Researcher: How does a nanobody grip a surface that mixes greasy side chains with polar groups, which give up water only at a cost? The target is a DUF2922 domain-containing protein from Bacilli, possibly just one domain of it.

Target sequence: MKEVLQLSFLTSASKAVHLQIQNPKQPVDPVAVNAAMDAIVGSDIFLFPTGRIIKKVAAKVNTSDTSILTLP

Starting nanobody, numbered sequentially along the chain: QVQLVESGGGLVQAGGSLRLSCAASGRTSSIHSMGWFRQAPGKEREFVAAITLSMNIIYYADSVKGRFTISRDNAKNTVYLQMNSLKPEDTAVYYCAADTRRRAYFLDEEFDYWGQGTQVTVSS

Modelled complex:
Amino acid sequence: MKEVLQLSFLTSASKAVHLQIQNPKQPVDPVAVNAAMDAIVGSDIFLFPTGRIIKKVAAKVNTSDTSILTLP
Amino acid sequence: QVQLVESGGGLVQAGGSLRLSCAASGRTSSIHSMGWFRQAPGKEREFVAAITLSMNIIYYADSVKGRFTISRDNAKNTVYLQMNSLKPEDTAVYYCAADTRRRAYFLDEEFDYWGQGTQVTVSS
């Protein structure tokens, strides 16, 4: 099972940006995610072509499973 | 004093896959993020994907999202770009880049170390 945590933000040019964390620590804790997103908004460490992060928008966890079938 | 060496480029049919590698050497403890850029003939160099090494945060350009996957070897200063569902418009020289300035700026002027580039050609 693969999990990807996607964090979505709004930039100062009012454009969405999406950051991904592959295989996040399990279990994904919404309180910890929210605090991390607030820290990202409050910091000045990310810069995109559309500007700085000014607002958090959403967090999603995407999961997928792959099973390999052994053939006789 | 960081050296970056790309590998894995080549010629592939549309719909195919390639995996690029970038090995960093030298003062690798100063690297805060690594990423991939590409430049097609007659076009400006464009951002493809980057990963912050301390936070393991990944960002993709919209044009490659869902088709390309950036990853790193946990024990090494090596990043990979798995390129799936390749299209002729992905044809470019792909450059590995490293940022040692403590910011996750996904702009090419903020990356201070660059590899020599590896050619990827996608034929229809």
């Amino acid at each position: 099972m693969k999990e990807v945590l996607q964090l979505s933000f709004l930039t100062s040019a009012s454009k969405a940006v999406h950051l991904q964390i592959q295989n996040p620590k399990q279990p994904v804790d919404p309180v910890a995610v929210n605090a991390a997103m607030d820290a990202i908004v409050g910091s000045d460490i990310f810069l995109f072509p559309t500007g700085r992060i000014i607002k958090k928008v959403a967090a999603k966890v995407n999961t997928s499973d792959t099973s390999i079938l052994t053939l006789p | 004093q960081v050296q970056l060496v790309e590998s894995g480029g080549g010629l592939v049919q549309a719909g195919g896959s390639l995996r690029l590698s970038c090995a960093a050497s030298g003062r690798t403890s100063s690297i805060h993020s690594m990423g991939w850029f590409r430049q097609a003939p007659g076009k400006e160099r464009e951002f493809v994907a980057a990963i912050t090494l301390s936070m393991n945060i990944i960002y993709y350009a919209d044009s490659v999202k869902g088709r390309f996957t950036i990853s790193r070897d946990n024990a090494k200063n090596t990043v990979y770009l798995q390129m799936n569902s390749l299209k002729p418009e992905d044809t470019a020289v792909y450059y590995c880049a490293a940022d040692t300035r403590r910011r996750a700026y996904f702009l090419d002027e903020e990356f201070d170390y660059w590899g020599q580039g590896t050619q990827v050609t996608v034929s229809s």

Modeller: The structures and outcomes here all come from computation, with no assay behind them. The starting nanobody, which has no reliable placement on the target, is the first baseline.

Researcher: Will Met55Leu/Tyr105Arg let the binder engage the target more strongly?

Modeller: No, about as strongly, the prediction says. Even with a branched side chain in CDR2 and a positive charge in CDR3, the binder finds no dependable pose.

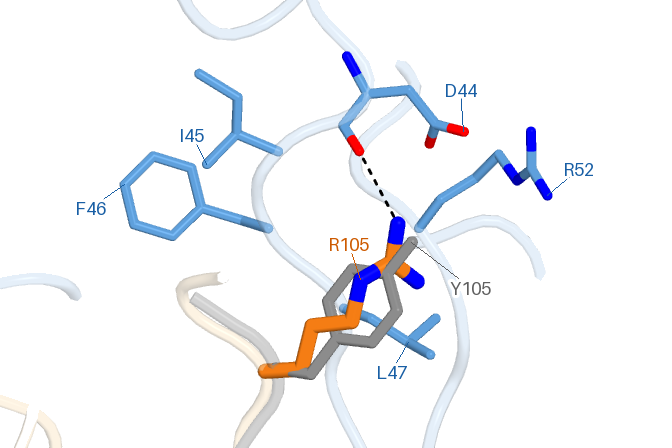
Tyr105Arg near target Asp44 to Leu47 and Arg52, with the old side chain gray, the new one orange and target residues blue. Only one of the repeated predictions is pictured each time, with dashes for its possible hydrogen bonds; a bond that most other predictions lack is treated as absent in the text.

Researcher: What's the verdict on Ile57Val/Phe106Leu?

Modeller: Unfavorable: weaker predicted binding. Both substitutions shrink hydrophobic side chains, in CDR2 and CDR3 respectively, but the pose stays too uncertain for contacts to explain it.

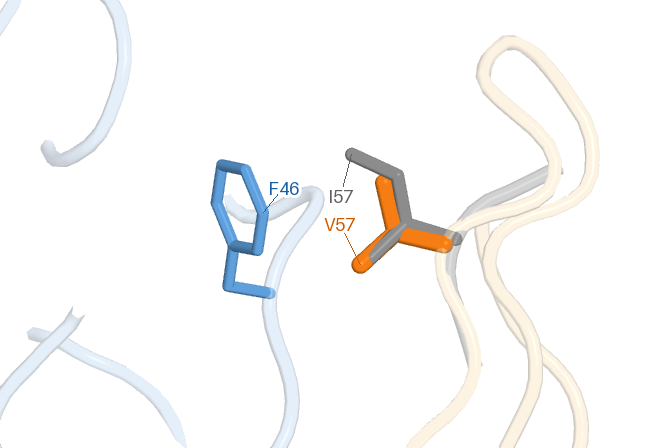
Ile57Val near target Phe46, with the old binder laid onto the new pose.

Researcher: Does Tyr59Met/Tyr105Lys leave binding unchanged?

Modeller: No, predicted binding goes down. Flexible chains replace aromatic rings in CDR2 and CDR3, again without a trustworthy pose to interpret.

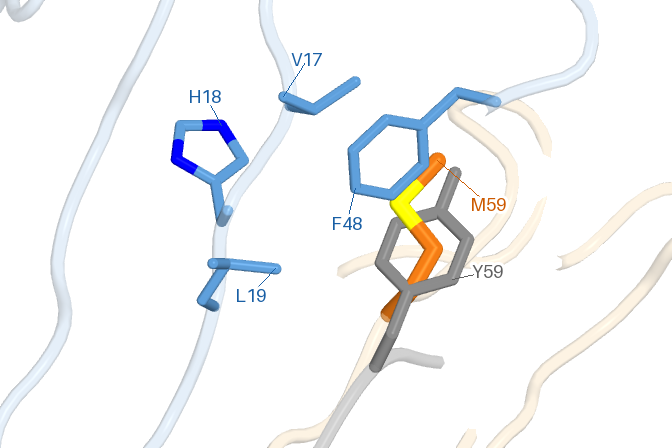
Tyr59Met near target Val17, His18, Leu19 and Phe48.

Researcher: Does Tyr105Arg/Glu109Arg reduce affinity?

Modeller: No, predicted affinity rises sharply, and this becomes the baseline. A defined pose emerges, with binder Arg105 hydrogen-bonding to the backbone of target Asp44 and Ile45 and resting against Leu47. Arginine suits such a spot, having a greasy stem and a hydrogen-donating tip. Yet it brought no gain alongside Met55Leu, so the charge reversal at binder position 109 may matter too, although Arg109 makes no lasting contact.

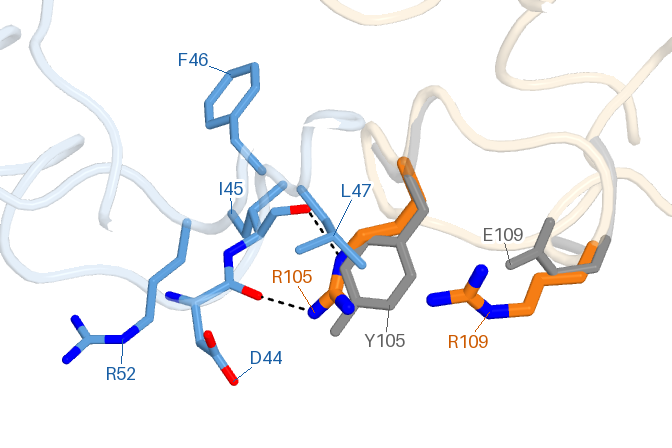
Tyr105Arg/Glu109Arg with target Asp44 to Leu47 and Arg52.

Researcher: What follows from Asn56Gly/Leu107Met?

Modeller: Decline, as modelled. In CDR2, Asn56 hydrogen-bonds to the backbone of target Gln22, whereas glycine only grazes Gln20 and Ile21. In CDR3, methionine keeps leucine's contacts with target Leu47, Phe48 and Pro49. Binder Arg105 also loses its bond to target Ile45, and new contacts elsewhere apparently fail to compensate.

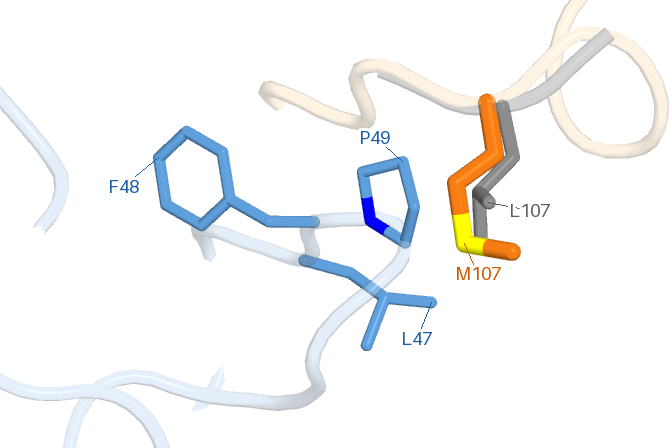
Leu107Met beside target Leu47, Phe48 and Pro49.

Researcher: Is Ile58Gly/Phe106Met a help, a hindrance or neither?

Modeller: A major hindrance in the prediction, which loses the defined pose. In the baseline, binder Ile58 pairs backbones with target Gln20 and leans on Gln22, while Phe106 pairs with target Leu47 and touches Phe48. More flexible residues may loosen both pairings, though their effects cannot be separated here.

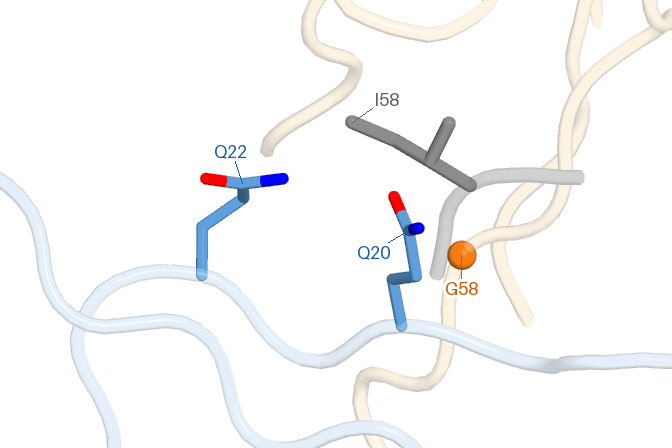
Ile58Gly near target Gln20 and Gln22.

Researcher: Will Asn56Gly alone strengthen engagement?

Modeller: No, the computed engagement is weaker. The hydrogen bond to target Gln22 disappears again. Binder Tyr60 gains contact with target Gln20, and Phe106 with target Phe46, but on this baseline that seems too little in return.

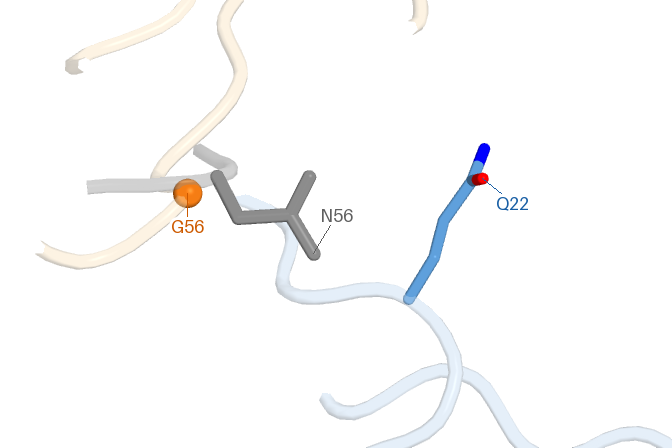
Asn56Gly near target Gln22.

Researcher: What's the binding verdict on Ser33Thr?

Modeller: Favorable: stronger predicted binding, so Thr33 joins the baseline. Neither residue at this CDR1 position touches the target consistently, so contacts offer no explanation. The extra methyl might steady the binder's own structure.

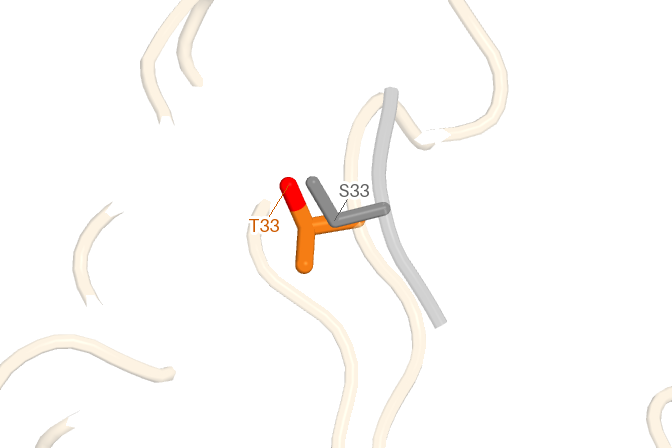
Ser33Thr, with no target residue close enough to draw.

Researcher: Does Ile58Arg/Tyr59Leu leave binding as it is?

Modeller: No, modelled binding falls steeply and the placement becomes unreliable. The baseline has Ile58 alongside target Gln20 and Gln22, and Tyr59 covering target Val17, Leu19 and Phe48. Leucine may be too small for that hydrophobic patch, or arginine may unsettle the backbone pairing.

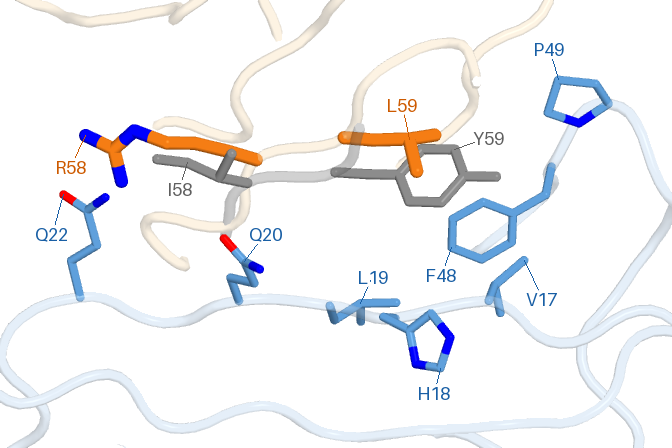
Ile58Arg/Tyr59Leu with target Val17 to Gln20, Gln22, Phe48 and Pro49.

Researcher: With Thr33 in place, does Asn56Gly/Leu107Met reduce affinity?

Modeller: Yes, predicted affinity drops a long way. Binder position 56 loses its backbone bond to target Gln22, while Met107 retains leucine's partners. Other contacts form, including binder Arg103 with the backbone of target Asp44, so the size of the drop is hard to explain.

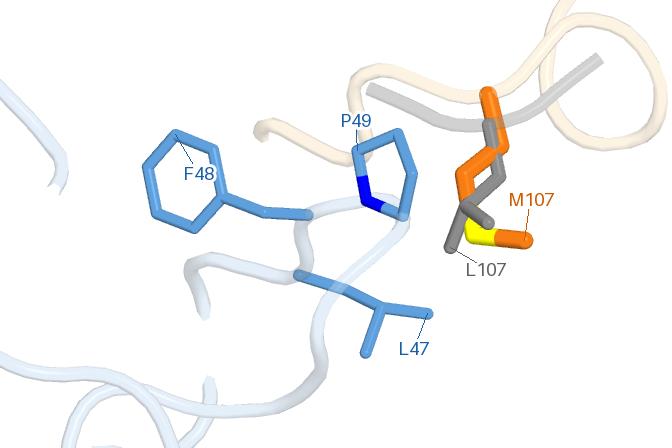
Leu107Met next to target Leu47, Phe48 and Pro49.

Researcher: Give me a verdict on Asn56Gly/Glu110Tyr.

Modeller: Improvement, by the prediction, and both enter the baseline. Gly56 again gives up the bond to target Gln22, and binder Phe106 again reaches target Phe46. In CDR3, Glu110 merely brushes target Leu47, whereas Tyr110 settles against it. A ring suits a leucine better than a carboxylate does, and Asn56Gly was unfavorable in earlier rounds. That points toward the tyrosine, though it is not tested alone.

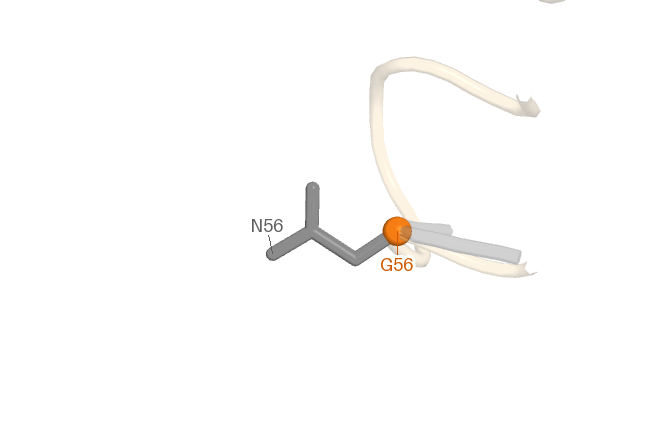
Asn56Gly, with no target residue near enough to show.

Researcher: Does Ala104Tyr/Phe106Ile help or hinder?

Modeller: It is predicted to hinder badly, leaving no credible pose. In the baseline's CDR3, Ala104 makes backbone bonds with target Ile45 and Leu47 and nestles against Phe46, while Phe106 contacts target Phe46 and Phe48. Tyrosine could crowd that close approach, and isoleucine lacks the ring's reach. Either might be responsible.

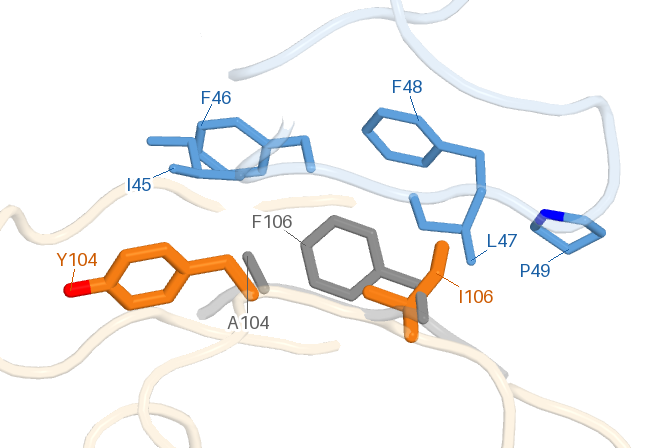
Ala104Tyr/Phe106Ile with target Ile45 to Pro49.

Researcher: Will Asp108Ala make the binder hold more tightly?

Modeller: No, less tightly in the model. Neither side chain has a stable target contact, leaving the loss unexplained. Aspartate might help shape CDR3.

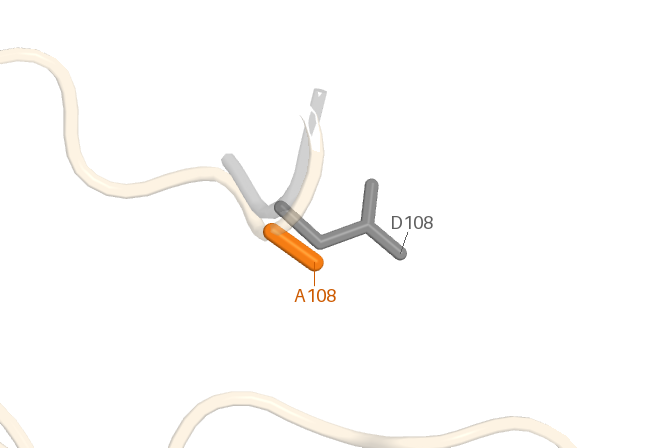
Asp108Ala, with no target residue within drawing range.

Researcher: And the verdict on Gly56Asp/Ile58Thr?

Modeller: Unfavorable: binding is expected to weaken. Asp56, like glycine, only skims target Gln20 to Gln22. Thr58 keeps the backbone pairing with target Gln20 and adds a hydrogen bond to its backbone, but loses isoleucine's contact with Gln22. The lost packing may outweigh the new bond, or the added charge may be unwelcome.

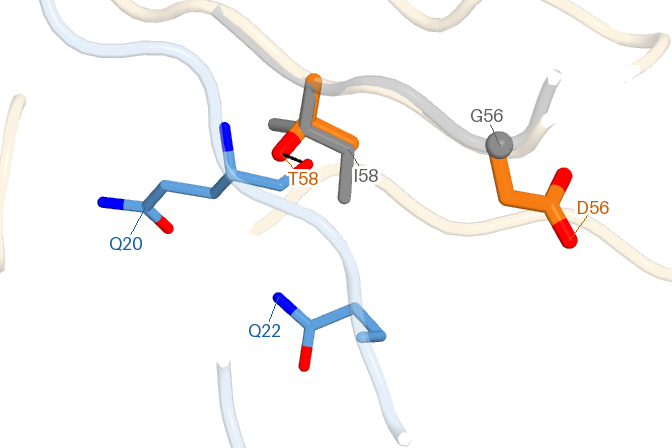
Gly56Asp/Ile58Thr near target Gln20 and Gln22.

Researcher: Is binding unchanged by Tyr59Gly/Ala104Gly?

Modeller: No, computed binding goes far down. Gly59 leaves the target's Val17, Leu19 and Phe48 patch largely without tyrosine's cover. Gly104 keeps the backbone bond to target Leu47 but loses Ile45 and Phe46. The binder's framework residues Phe47 and Tyr60 pick up contacts, which apparently cannot replace the missing side chains.

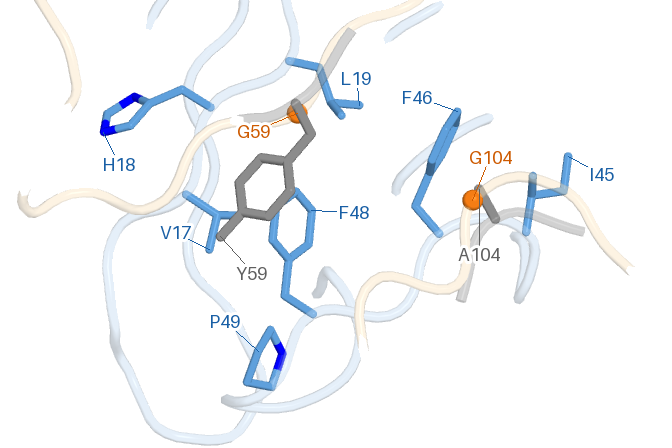
Tyr59Gly/Ala104Gly with target Val17 to Leu19, Ile45, Phe46, Phe48 and Pro49.

Researcher: Does Leu107Met by itself lower affinity?

Modeller: No, predicted affinity holds steady, and the baseline keeps leucine. Both residues lie against target Leu47, Phe48 and Pro49, suggesting that either hydrophobic chain serves here.

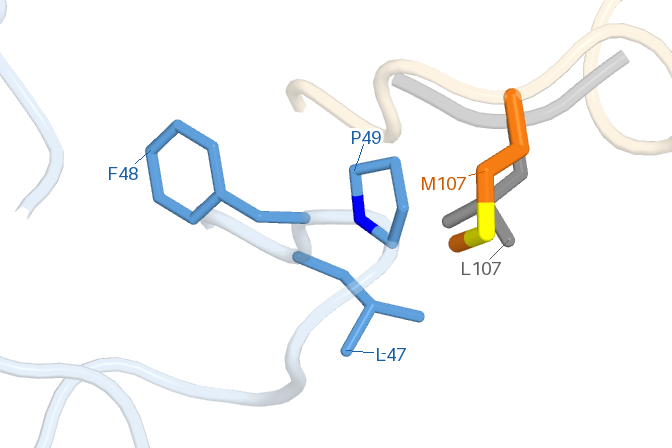
Leu107Met against target Leu47, Phe48 and Pro49.

Researcher: How would you sum up Ile57Leu/Arg105Val?

Modeller: A steep predicted decline. Leu57 keeps isoleucine's contacts with target Leu19, Ile21 and Phe46, and adds Ile40. Val105 still touches target Leu47 but loses both the salt bridge and the backbone hydrogen bond that arginine makes with Asp44 in this baseline. That loss is the likelier cause, though the altered shape at binder position 57 could contribute.

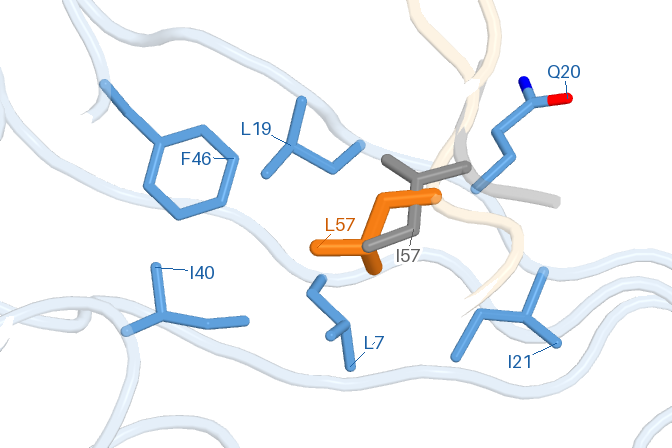
Ile57Leu among target Leu7, Leu19, Gln20, Ile21, Ile40 and Phe46.

Researcher: Is Phe106Met a help, a hindrance or neither?

Modeller: A large hindrance to modelled binding. Methionine preserves the backbone bond with target Leu47 and the contact with Phe48, but misses Phe46. This single substitution suggests that a flat ring fits those two target phenylalanines better than a flexible chain, consistent with the earlier rounds that removed it.

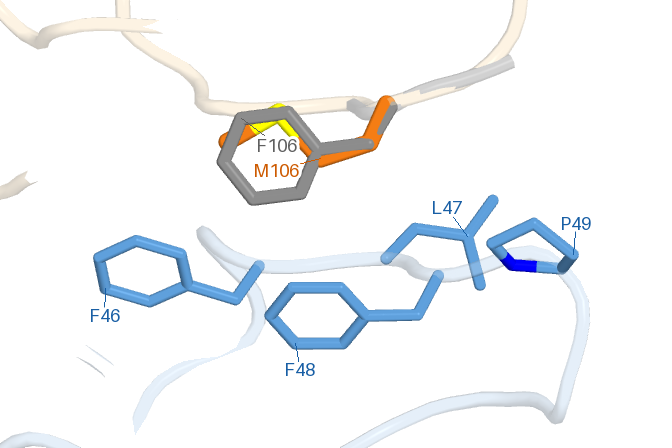
Phe106Met near target Phe46 to Pro49.

Researcher: Which design comes out best?

Modeller: The one carrying Ser33Thr/Asn56Gly/Tyr105Arg/Glu109Arg/Glu110Tyr. Its predicted binding is far stronger than the start's, though the modelled interface is only moderately certain.

Final sequence: QVQLVESGGGLVQAGGSLRLSCAASGRTSSIHTMGWFRQAPGKEREFVAAITLSMGIIYYADSVKGRFTISRDNAKNTVYLQMNSLKPEDTAVYYCAADTRRRARFLDRYFDYWGQGTQVTVSS

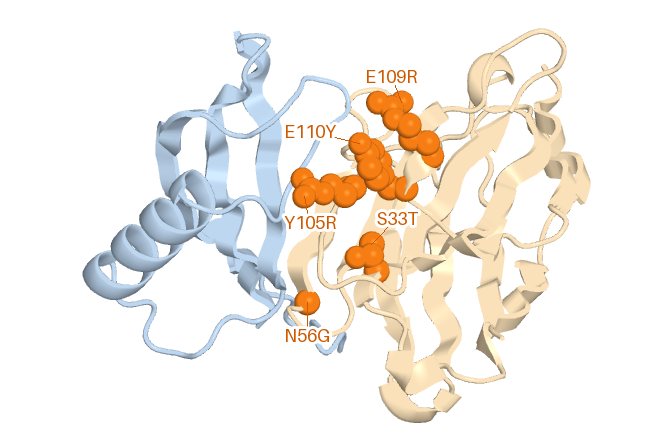
The final complex, with the target pale blue, the binder pale orange and side chains that differ from the start as orange spheres.

Researcher: What does this target want from a binder?

Modeller: The predictions favor backbone pairing at two places, reinforced by hydrophobic cover. Along the target's Val17 to Gln22 strand, binder Ile58 pairs with Gln20. It is flanked by branched, greasy Ile57 and aromatic Tyr59, and framework Tyr60 also rests against Gln20.

Along the target's Asp44 to Pro49 loop, they favor small Ala104 and aromatic Phe106 for pairing and packing, with positively charged Arg105 facing Asp44. Leucine or methionine serves at binder position 107, and Tyr110 covers target Leu47. Thr33 and Asp108 are worth keeping despite making no steady contact.

The predictions argue against removing the ring at binder position 106. Less directly, since these substitutions came in pairs, they discourage shrinking Tyr59, replacing Ile58 with glycine or a polar residue, swapping Ala104 for glycine or a bulky ring, and giving up Arg105's polar tip.